The binder, an antibody Fv, covers a surface of the cell shape determination protein CcmA that is built mostly from β-strands. Valines and threonines lie there among polar and charged side chains, with loops adding to the site.

Target sequence: MDRDDKIDSIIGKSTVINGDIKVDGATKIDGTVEGNITAKDSLIVGRDAVVKGTIVCKSAIIGGQVQGNVTAHEIVELQSGARVAGDIVCKGIIIKDGVFFEGNCRMSQKTKEKQEK

Starting antibody: VH: EVQLVESGGGLVQPGGSLRLSCAASGFTFSSYAMNWVRQAPGKGLEWVGQIINKAQSYTTHYAESVKGRFTISRDDSKNSLYLQMNSLKTEDTAVYYCARTAKRDRGLDYWGQGTTVTVSS VL: DIVMTQTPLSLSVTPGQPASISCKSSQSYFEDDLSLFLNWVLQKPGQSPQRLIYWASNRASGVPDRFSGSGSGTDFTLKISRVEAEDVGVYYCMQSLLVPTFGQGTKLEIK

The predicted pose of the binder on its target:
Amino acid sequence: MDRDDKIDSIIGKSTVINGDIKVDGATKIDGTVEGNITAKDSLIVGRDAVVKGTIVCKSAIIGGQVQGNVTAHEIVELQSGARVAGDIVCKGIIIKDGVFFEGNCRMSQKTKEKQEK
Amino acid sequence: EVQLVESGGGLVQPGGSLRLSCAASGFTFSSYAMNWVRQAPGKGLEWVGQIINKAQSYTTHYAESVKGRFTISRDDSKNSLYLQMNSLKTEDTAVYYCARTAKRDRGLDYWGQGTTVTVSS
Amino acid sequence: DIVMTQTPLSLSVTPGQPASISCKSSQSYFEDDLSLFLNWVLQKPGQSPQRLIYWASNRASGVPDRFSGSGSGTDFTLKISRVEAEDVGVYYCMQSLLVPTFGQGTKLEIK
Repeated sequence: MDRDDKIDSIIGKSTVINGDIKVDGATKIDGTVEGNITAKDSLIVGRDAVVKGTIVCKSAIIGGQVQGNVTAHEIVELQSGARVAGDIVCKGIIIKDGVFFEGNCRMSQKTKEKQEK
Repeated sequence: EVQLVESGGGLVQPGGSLRLSCAASGFTFSSYAMNWVRQAPGKGLEWVGQIINKAQSYTTHYAESVKGRFTISRDDSKNSLYLQMNSLKTEDTAVYYCARTAKRDRGLDYWGQGTTVTVSS
Repeated sequence: DIVMTQTPLSLSVTPGQPASISCKSSQSYFEDDLSLFLNWVLQKPGQSPQRLIYWASNRASGVPDRFSGSGSGTDFTLKISRVEAEDVGVYYCMQSLLVPTFGQGTKLEIK
């Protein structure tokens, strides 16, 4: 089964979590999380979601609000309407139109294998 | 020149309260996350907590050992960082440092000289 | 949380000789490269901590070039090519990927 076709965990819109989250599988956040999120796979921050804390993940698609740092091993995509305040470290970033981003973004060779030009 | 100067340390009984201050100068204080780090006598460094800047809604984070007892705040108009310590225990005895989070690397790039808190009967 | 483990915890070195300190991180979440979040800090006797190295291998301003950092993944090393008397103190590694955590410290002394 292709992992890109499956969400293993969903945190719904009415949910408020005050604490840290650790997940192995692909996860969607539609609610509010105040704490750090560590995901071994992809993370989707839904349009209505609010995350206050640091996100560490494989890849991220962000449609909602993130107040904190994001560190991804691969790609971070900021969808239209997303609001991110904090630093992003990743392999690559996609920013759609209508995104508010305040912070630094670093596509670092040290997070990934060094590449010669 | 970046300077961080802590004050407010002293001797306090267990169960008491104390408020520490850190005066900042030489940089745009409001744009940096700020930290408290402590060091018990003869021991290593222990991160206590952090307060982020206005852009992240002044979000705070705390070490488990102090959560619920310590409160970090800041006043950007006074370039000041604060640590309110309540329900103090003898294990909170330490030198308390304020430290700045570097923007690019997230490490602690500048440290104050520390202020000593002694909690004893 | 990410645990940082230093070895050795104490080191006695003849002046002019090299020194090496190891820092290893736990792998509590997945196999991350902590290089972008790995720092070395020195606390000299009677002084506050000062940053030596960031990004695992970059010297902070004013740090002599006899100090070098290396490593990747979860294994990192601080080396001093020729120890001088002013290098006495306690060396800490620190990670800032998540909640900052410090190693236990390595006390460097001169024989």

Every structure and binding outcome here is a computational prediction, and none comes from an experiment. Residues are numbered sequentially along each chain.

## Mutant 1: heavy-chain K103G/R104P

Introducing heavy-chain K103G/R104P is predicted to lower binding relative to the parent sequence, meaning the best design so far. These CDR-H3 residues only graze the target, K103 near target D87 and N104, and R104 near target R106. The mutant cannot be placed reliably. Glycine and proline may disturb the loop's shape, but the sparse contacts do not explain the loss.

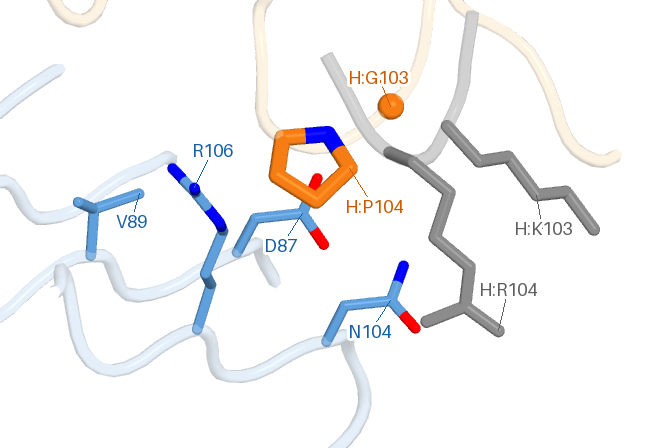
Heavy-chain K103G/R104P near target D87, N104 and R106, with old side chains gray, new ones orange and target residues blue. These views use one predicted model apiece and draw its polar contacts as dashes; the discussion ignores those that don't recur across predictions.

## Mutant 2: heavy-chain Q56F, light-chain Y29Q

Heavy-chain Q56F/light-chain Y29Q leaves the antibody a weaker predicted binder. In the parent, Q56 in CDR-H2 rests against target Q67 and A85 and hydrogen-bonds to the G68 backbone, while Y29 in CDR-L1 lies against target K22 and T38. No dependable pose emerges for the mutant. Losing either the amide or the tyrosine ring could be responsible.

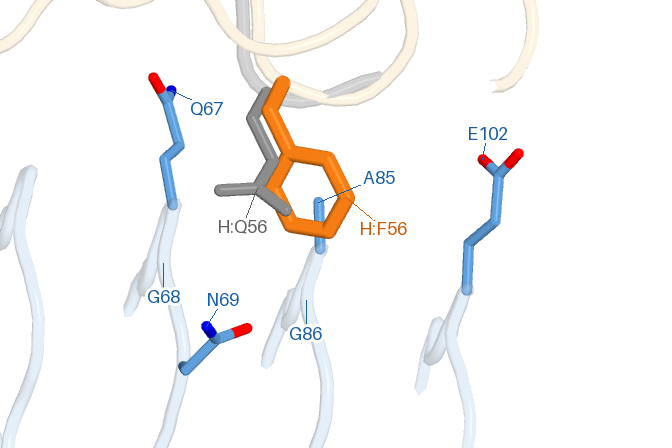
Heavy-chain Q56F, overlaid on the parent's pose, near target Q67, G68 and A85.

## Mutant 3: light-chain F37W

Light-chain F37W seems to diminish modelled affinity. F37, in CDR-L1, sits against target T71 and V89, whose methyl groups suit a nonpolar ring. Tryptophan is also aromatic but may be too large here, although the mutant's placement is uncertain.

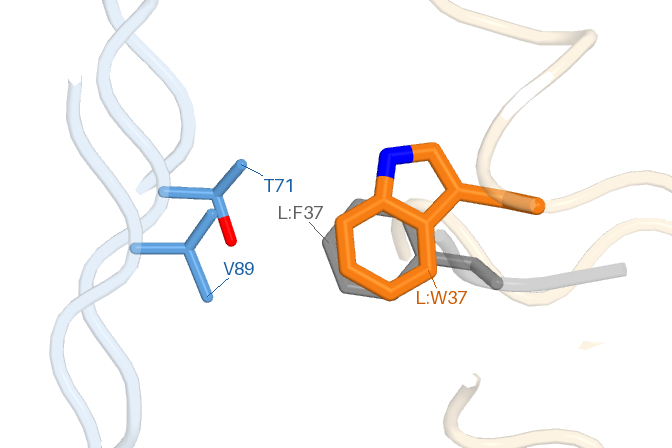
Light-chain F37W beside target T71 and V89.

## Mutant 4: heavy-chain Q56Y

Heavy-chain Q56Y versus the parent sequence: weaker predicted binding. Tyrosine replaces the flexible amide that reaches the target G68 backbone, and no convincing complex results. This single mutation suggests that a bulky ring fits poorly beside target Q67 and A85.

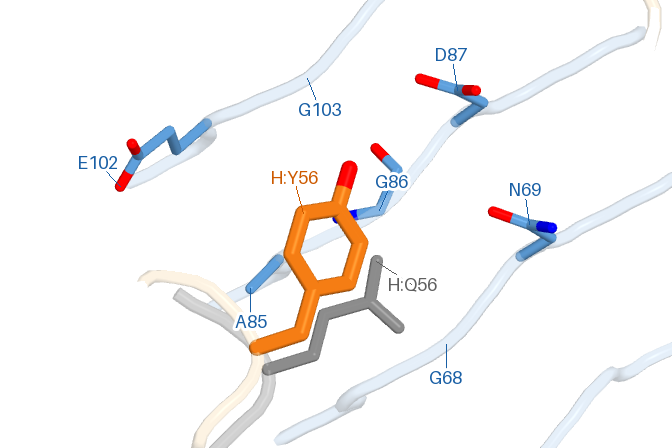
Heavy-chain Q56Y, overlaid on the parent's pose, near target G68, N69 and A85.

## Mutant 5: light-chain F37D

What light-chain F37D does to computed binding is reduce it. The new contacts are unresolved, but a short, charged aspartate is probably a poor substitute for the ring covering target T71 and V89. Burying a carboxylate is costly without a partner to replace its surrounding water.

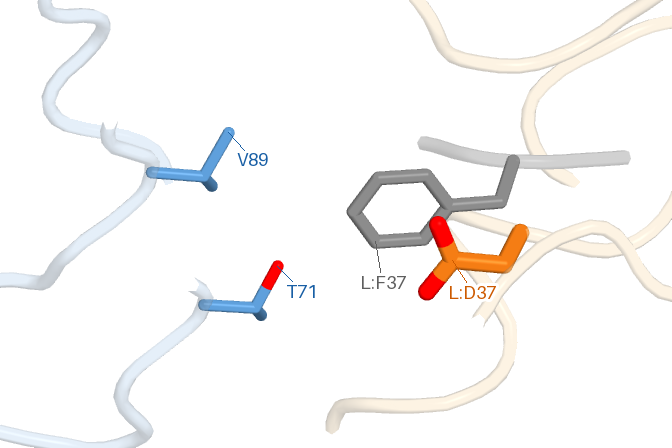
Light-chain F37D beside target T71 and V89.

## Mutant 6: heavy-chain Q56S, light-chain L98I

Introducing heavy-chain Q56S/light-chain L98I is expected to raise binding. In CDR-L3, I98 keeps leucine's contact with target V56 and adds N36. Heavy-chain S56 only brushes target Q67 and A85 and gives up the bond to G68, while heavy-chain S57 loses its hydrogen bond to Q67.

Elsewhere, heavy-chain A55 meets target E102, light-chain Y29 reaches target V56, and light-chain D33 hydrogen-bonds to target H73. Isoleucine's branching may fit the strand surface better, but neither mutation is tested alone. Both enter the parent sequence.

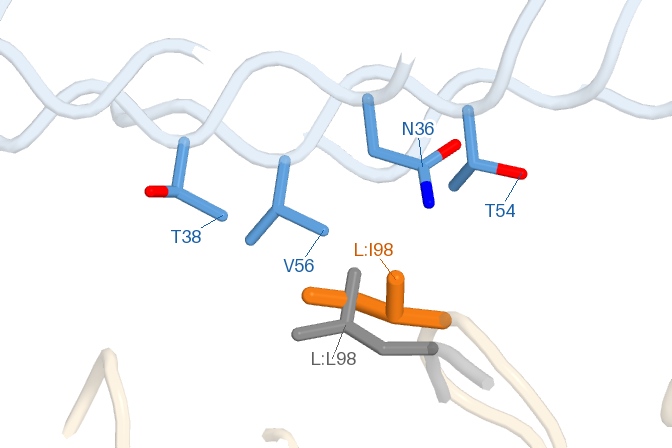
Light-chain L98I among target N36, T38, T54 and V56.

## Mutant 7: heavy-chain I52F

Heavy-chain I52F makes the antibody a stronger predicted binder. Isoleucine at this CDR-H2 position scarcely reaches target G68, whereas phenylalanine lies against both G68 and N69. Glycine has no side chain, so it plausibly leaves backbone exposed for a flat ring to cover. Heavy-chain S56 also gains a hydrogen bond to the target A85 backbone. I52F is carried forward.

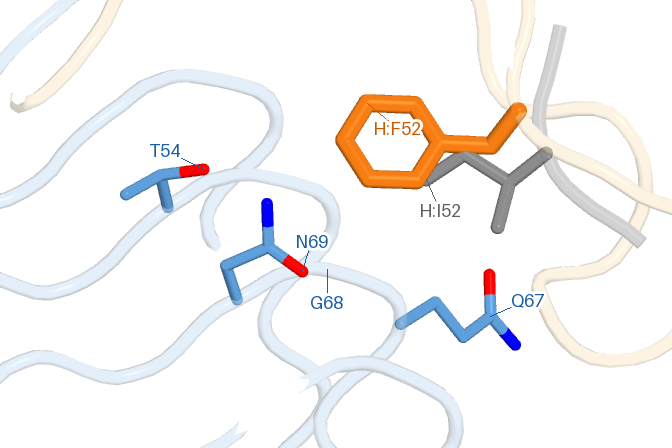
Heavy-chain I52F near target Q67, G68 and N69.

## Mutant 8: heavy-chain S57Y, light-chain I98P

Heavy-chain S57Y/light-chain I98P seems to diminish predicted affinity sharply. In the parent, S57 in CDR-H2 skims target Q67, and I98 presses against target N36 and V56. The mutant has no trustworthy pose. Proline could remove that packing and distort CDR-L3, or tyrosine could crowd CDR-H2.

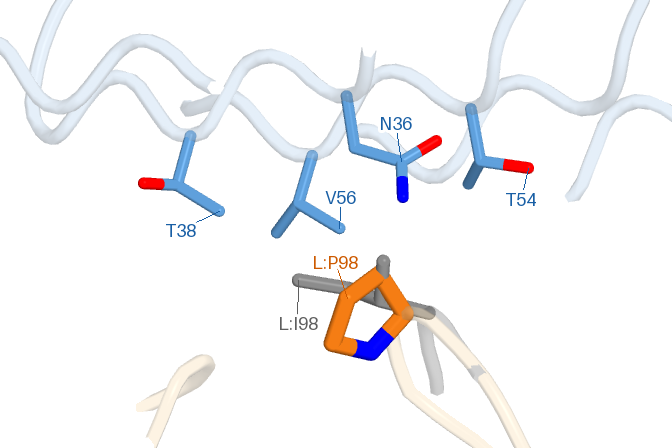
Light-chain I98P, overlaid on the parent's pose, near target N36, T54 and V56.

## Mutant 9: light-chain F37N

Light-chain F37N versus the parent sequence: far weaker computed binding. The ring against target T71 and V89 is removed, and the antibody can no longer be positioned with confidence. Asparagine is neutral, so charge alone cannot explain this position's sensitivity. Together, the three replacements suggest a need for both phenylalanine's size and its nonpolar character.

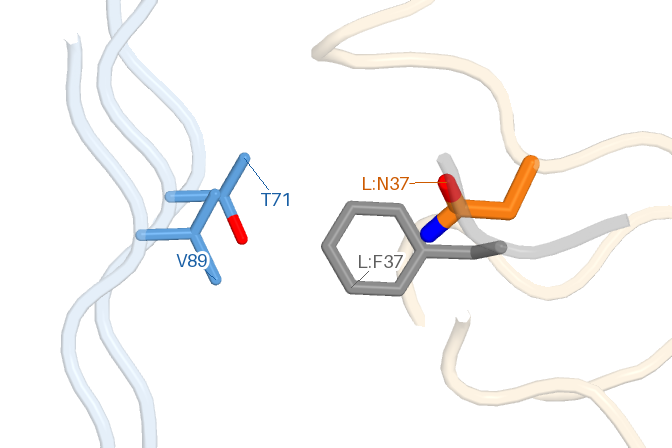
Light-chain F37N beside target T71 and V89.

## Mutant 10: light-chain D33Y

Light-chain D33Y does essentially nothing to predicted binding. Aspartate at this CDR-L1 position hydrogen-bonds to target H73. Tyrosine spreads over target T71, A72, H73 and V89 and bonds to the backbone of A72 and H73.

However, heavy-chain R106 loses its bond to the target D87 backbone, and light-chain F30 loses contact with target K40 and K58. The local gains appear to be offset by these losses, and the parent keeps D33.

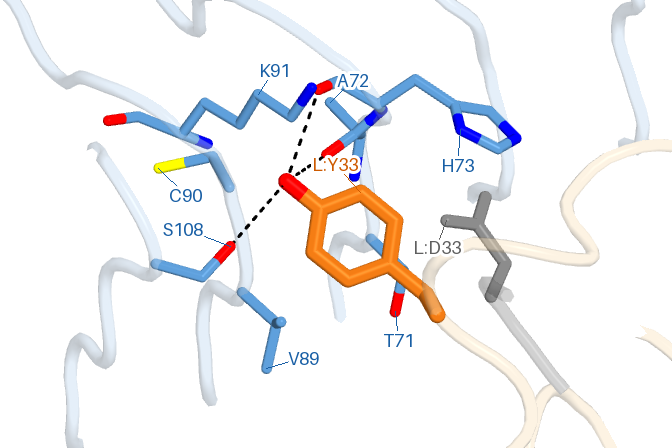
Light-chain D33Y near target T71, A72, H73 and V89.

## Mutant 11: light-chain Y29N

Introducing light-chain Y29N is predicted to leave binding about the same. Tyrosine rests on target T38 and V56, whereas the smaller asparagine makes only glancing contact with K22 and K40. Heavy-chain S56 and S57 engage target Q67, and light-chain F30 picks up target T38. Hydrogen bonds are lost from heavy-chain R106 to target D87 and from light-chain D33 to target H73. The interface seems able to compensate for the missing ring, but without a gain, Y29 stays.

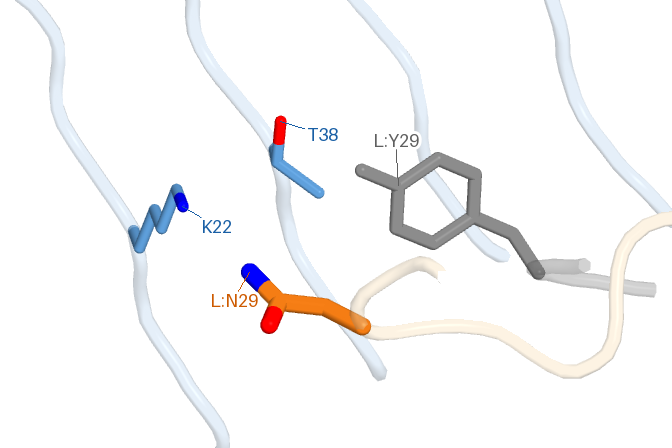
Light-chain Y29N near target K22 and T38, with the parent overlaid on the mutant's pose.

## Mutant 12: heavy-chain S56Q, light-chain V99N

Heavy-chain S56Q/light-chain V99N leaves the antibody a stronger binder in the model. The restored glutamine touches target A85 and bonds to its backbone, just as serine does. In CDR-L3, valine hardly meets target N36, while asparagine hydrogen-bonds to it, a natural pairing of two amides.

Light-chain D32 also gains contact with target H73, and light-chain I98 with target T54, though heavy-chain F52 loses target N69. The new hydrogen bond is a plausible contributor, but the mutations' effects cannot be separated. Both are carried forward.

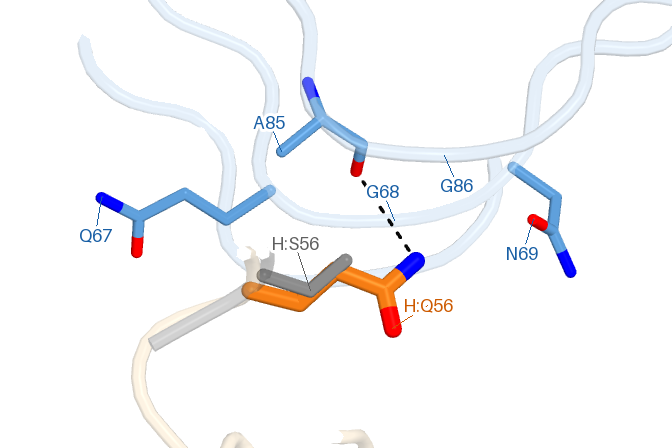
Heavy-chain S56Q near target Q67, G68 and A85.

## Mutant 13: heavy-chain R106P, light-chain W55E

Heavy-chain R106P/light-chain W55E seems to diminish computed affinity. The CDR-H3 arginine lies along target N69 and hydrogen-bonds to T71 and the backbone of V70 and D87. Proline keeps no consistent contact. In CDR-L2, W55 leans on the target's own R106, and glutamate replaces that packing with a salt bridge. The new charge pair apparently fails to repay what is removed, and the parent is unchanged.

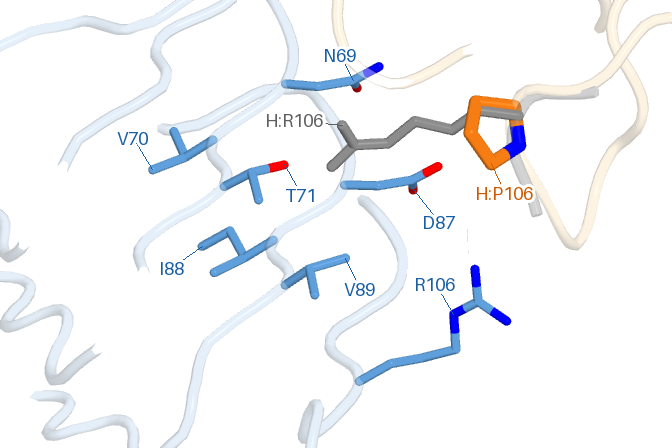
Heavy-chain R106P near target N69, V70, T71 and D87.

## Mutant 14: heavy-chain F52I/R106G

Heavy-chain F52I/R106G versus the parent sequence: much weaker predicted binding. The pair removes both the ring over target G68 and the arginine's bonds to target V70, T71 and D87, and no reliable binding arrangement remains. Mutant 7 suggests that reverting F52 costs something, while the arginine's share is not isolated. Neither mutation is kept.

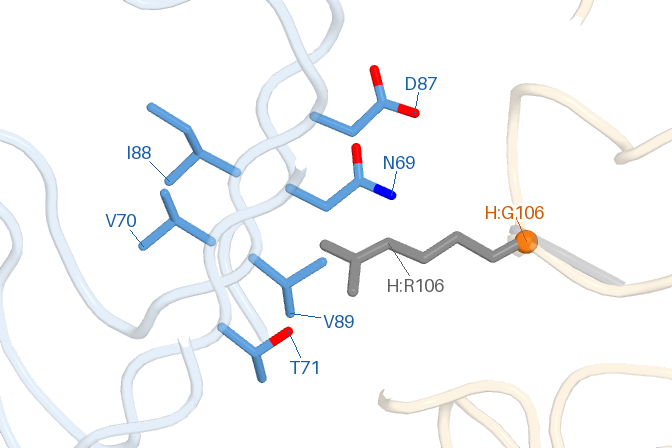
Heavy-chain R106G, overlaid on the parent's pose, near target V70, T71 and D87.

## The best design and what CcmA favors

Mutant 12 ranks highest, with predicted binding far better than the start and a moderately confident interface. Its net changes are heavy-chain I52F and light-chain L98I/V99N.

Final antibody: VH: EVQLVESGGGLVQPGGSLRLSCAASGFTFSSYAMNWVRQAPGKGLEWVGQIFNKAQSYTTHYAESVKGRFTISRDDSKNSLYLQMNSLKTEDTAVYYCARTAKRDRGLDYWGQGTTVTVSS VL: DIVMTQTPLSLSVTPGQPASISCKSSQSYFEDDLSLFLNWVLQKPGQSPQRLIYWASNRASGVPDRFSGSGSGTDFTLKISRVEAEDVGVYYCMQSLINPTFGQGTKLEIK

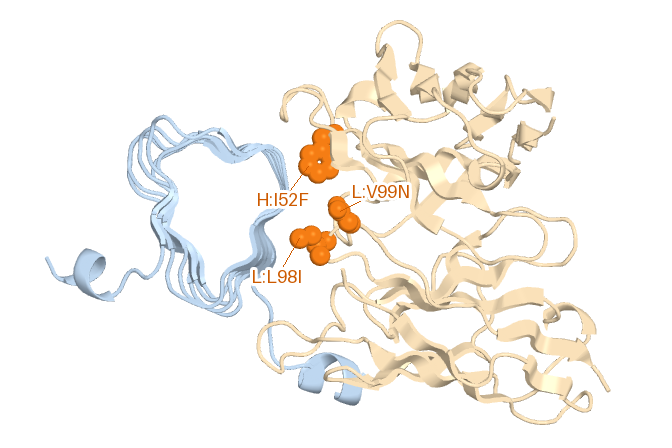
The final complex, with the target pale blue, the antibody pale orange and side chains that differ from the start as orange spheres.

The predictions favor well-sized nonpolar side chains on the target's small residues: light-chain F37 over T71 and V89, light-chain L97 and I98 around V56, and heavy-chain F52 over G68. Single mutations support the two phenylalanines most directly.

The favored polar residues supply hydrogen bonds: heavy-chain R106 to target T71 and nearby backbone, glutamine or serine at heavy-chain 56 to the A85 backbone, and light-chain N99 to target N36. Evidence for these comes largely from paired mutations. Light-chain positions 29 and 33 appear more forgiving.

The predictions argue against enlarging light-chain F37 or making it polar, and against aromatic rings at heavy-chain 56. More tentatively, they disfavor removing heavy-chain R106 or placing proline at the tested CDR3 positions.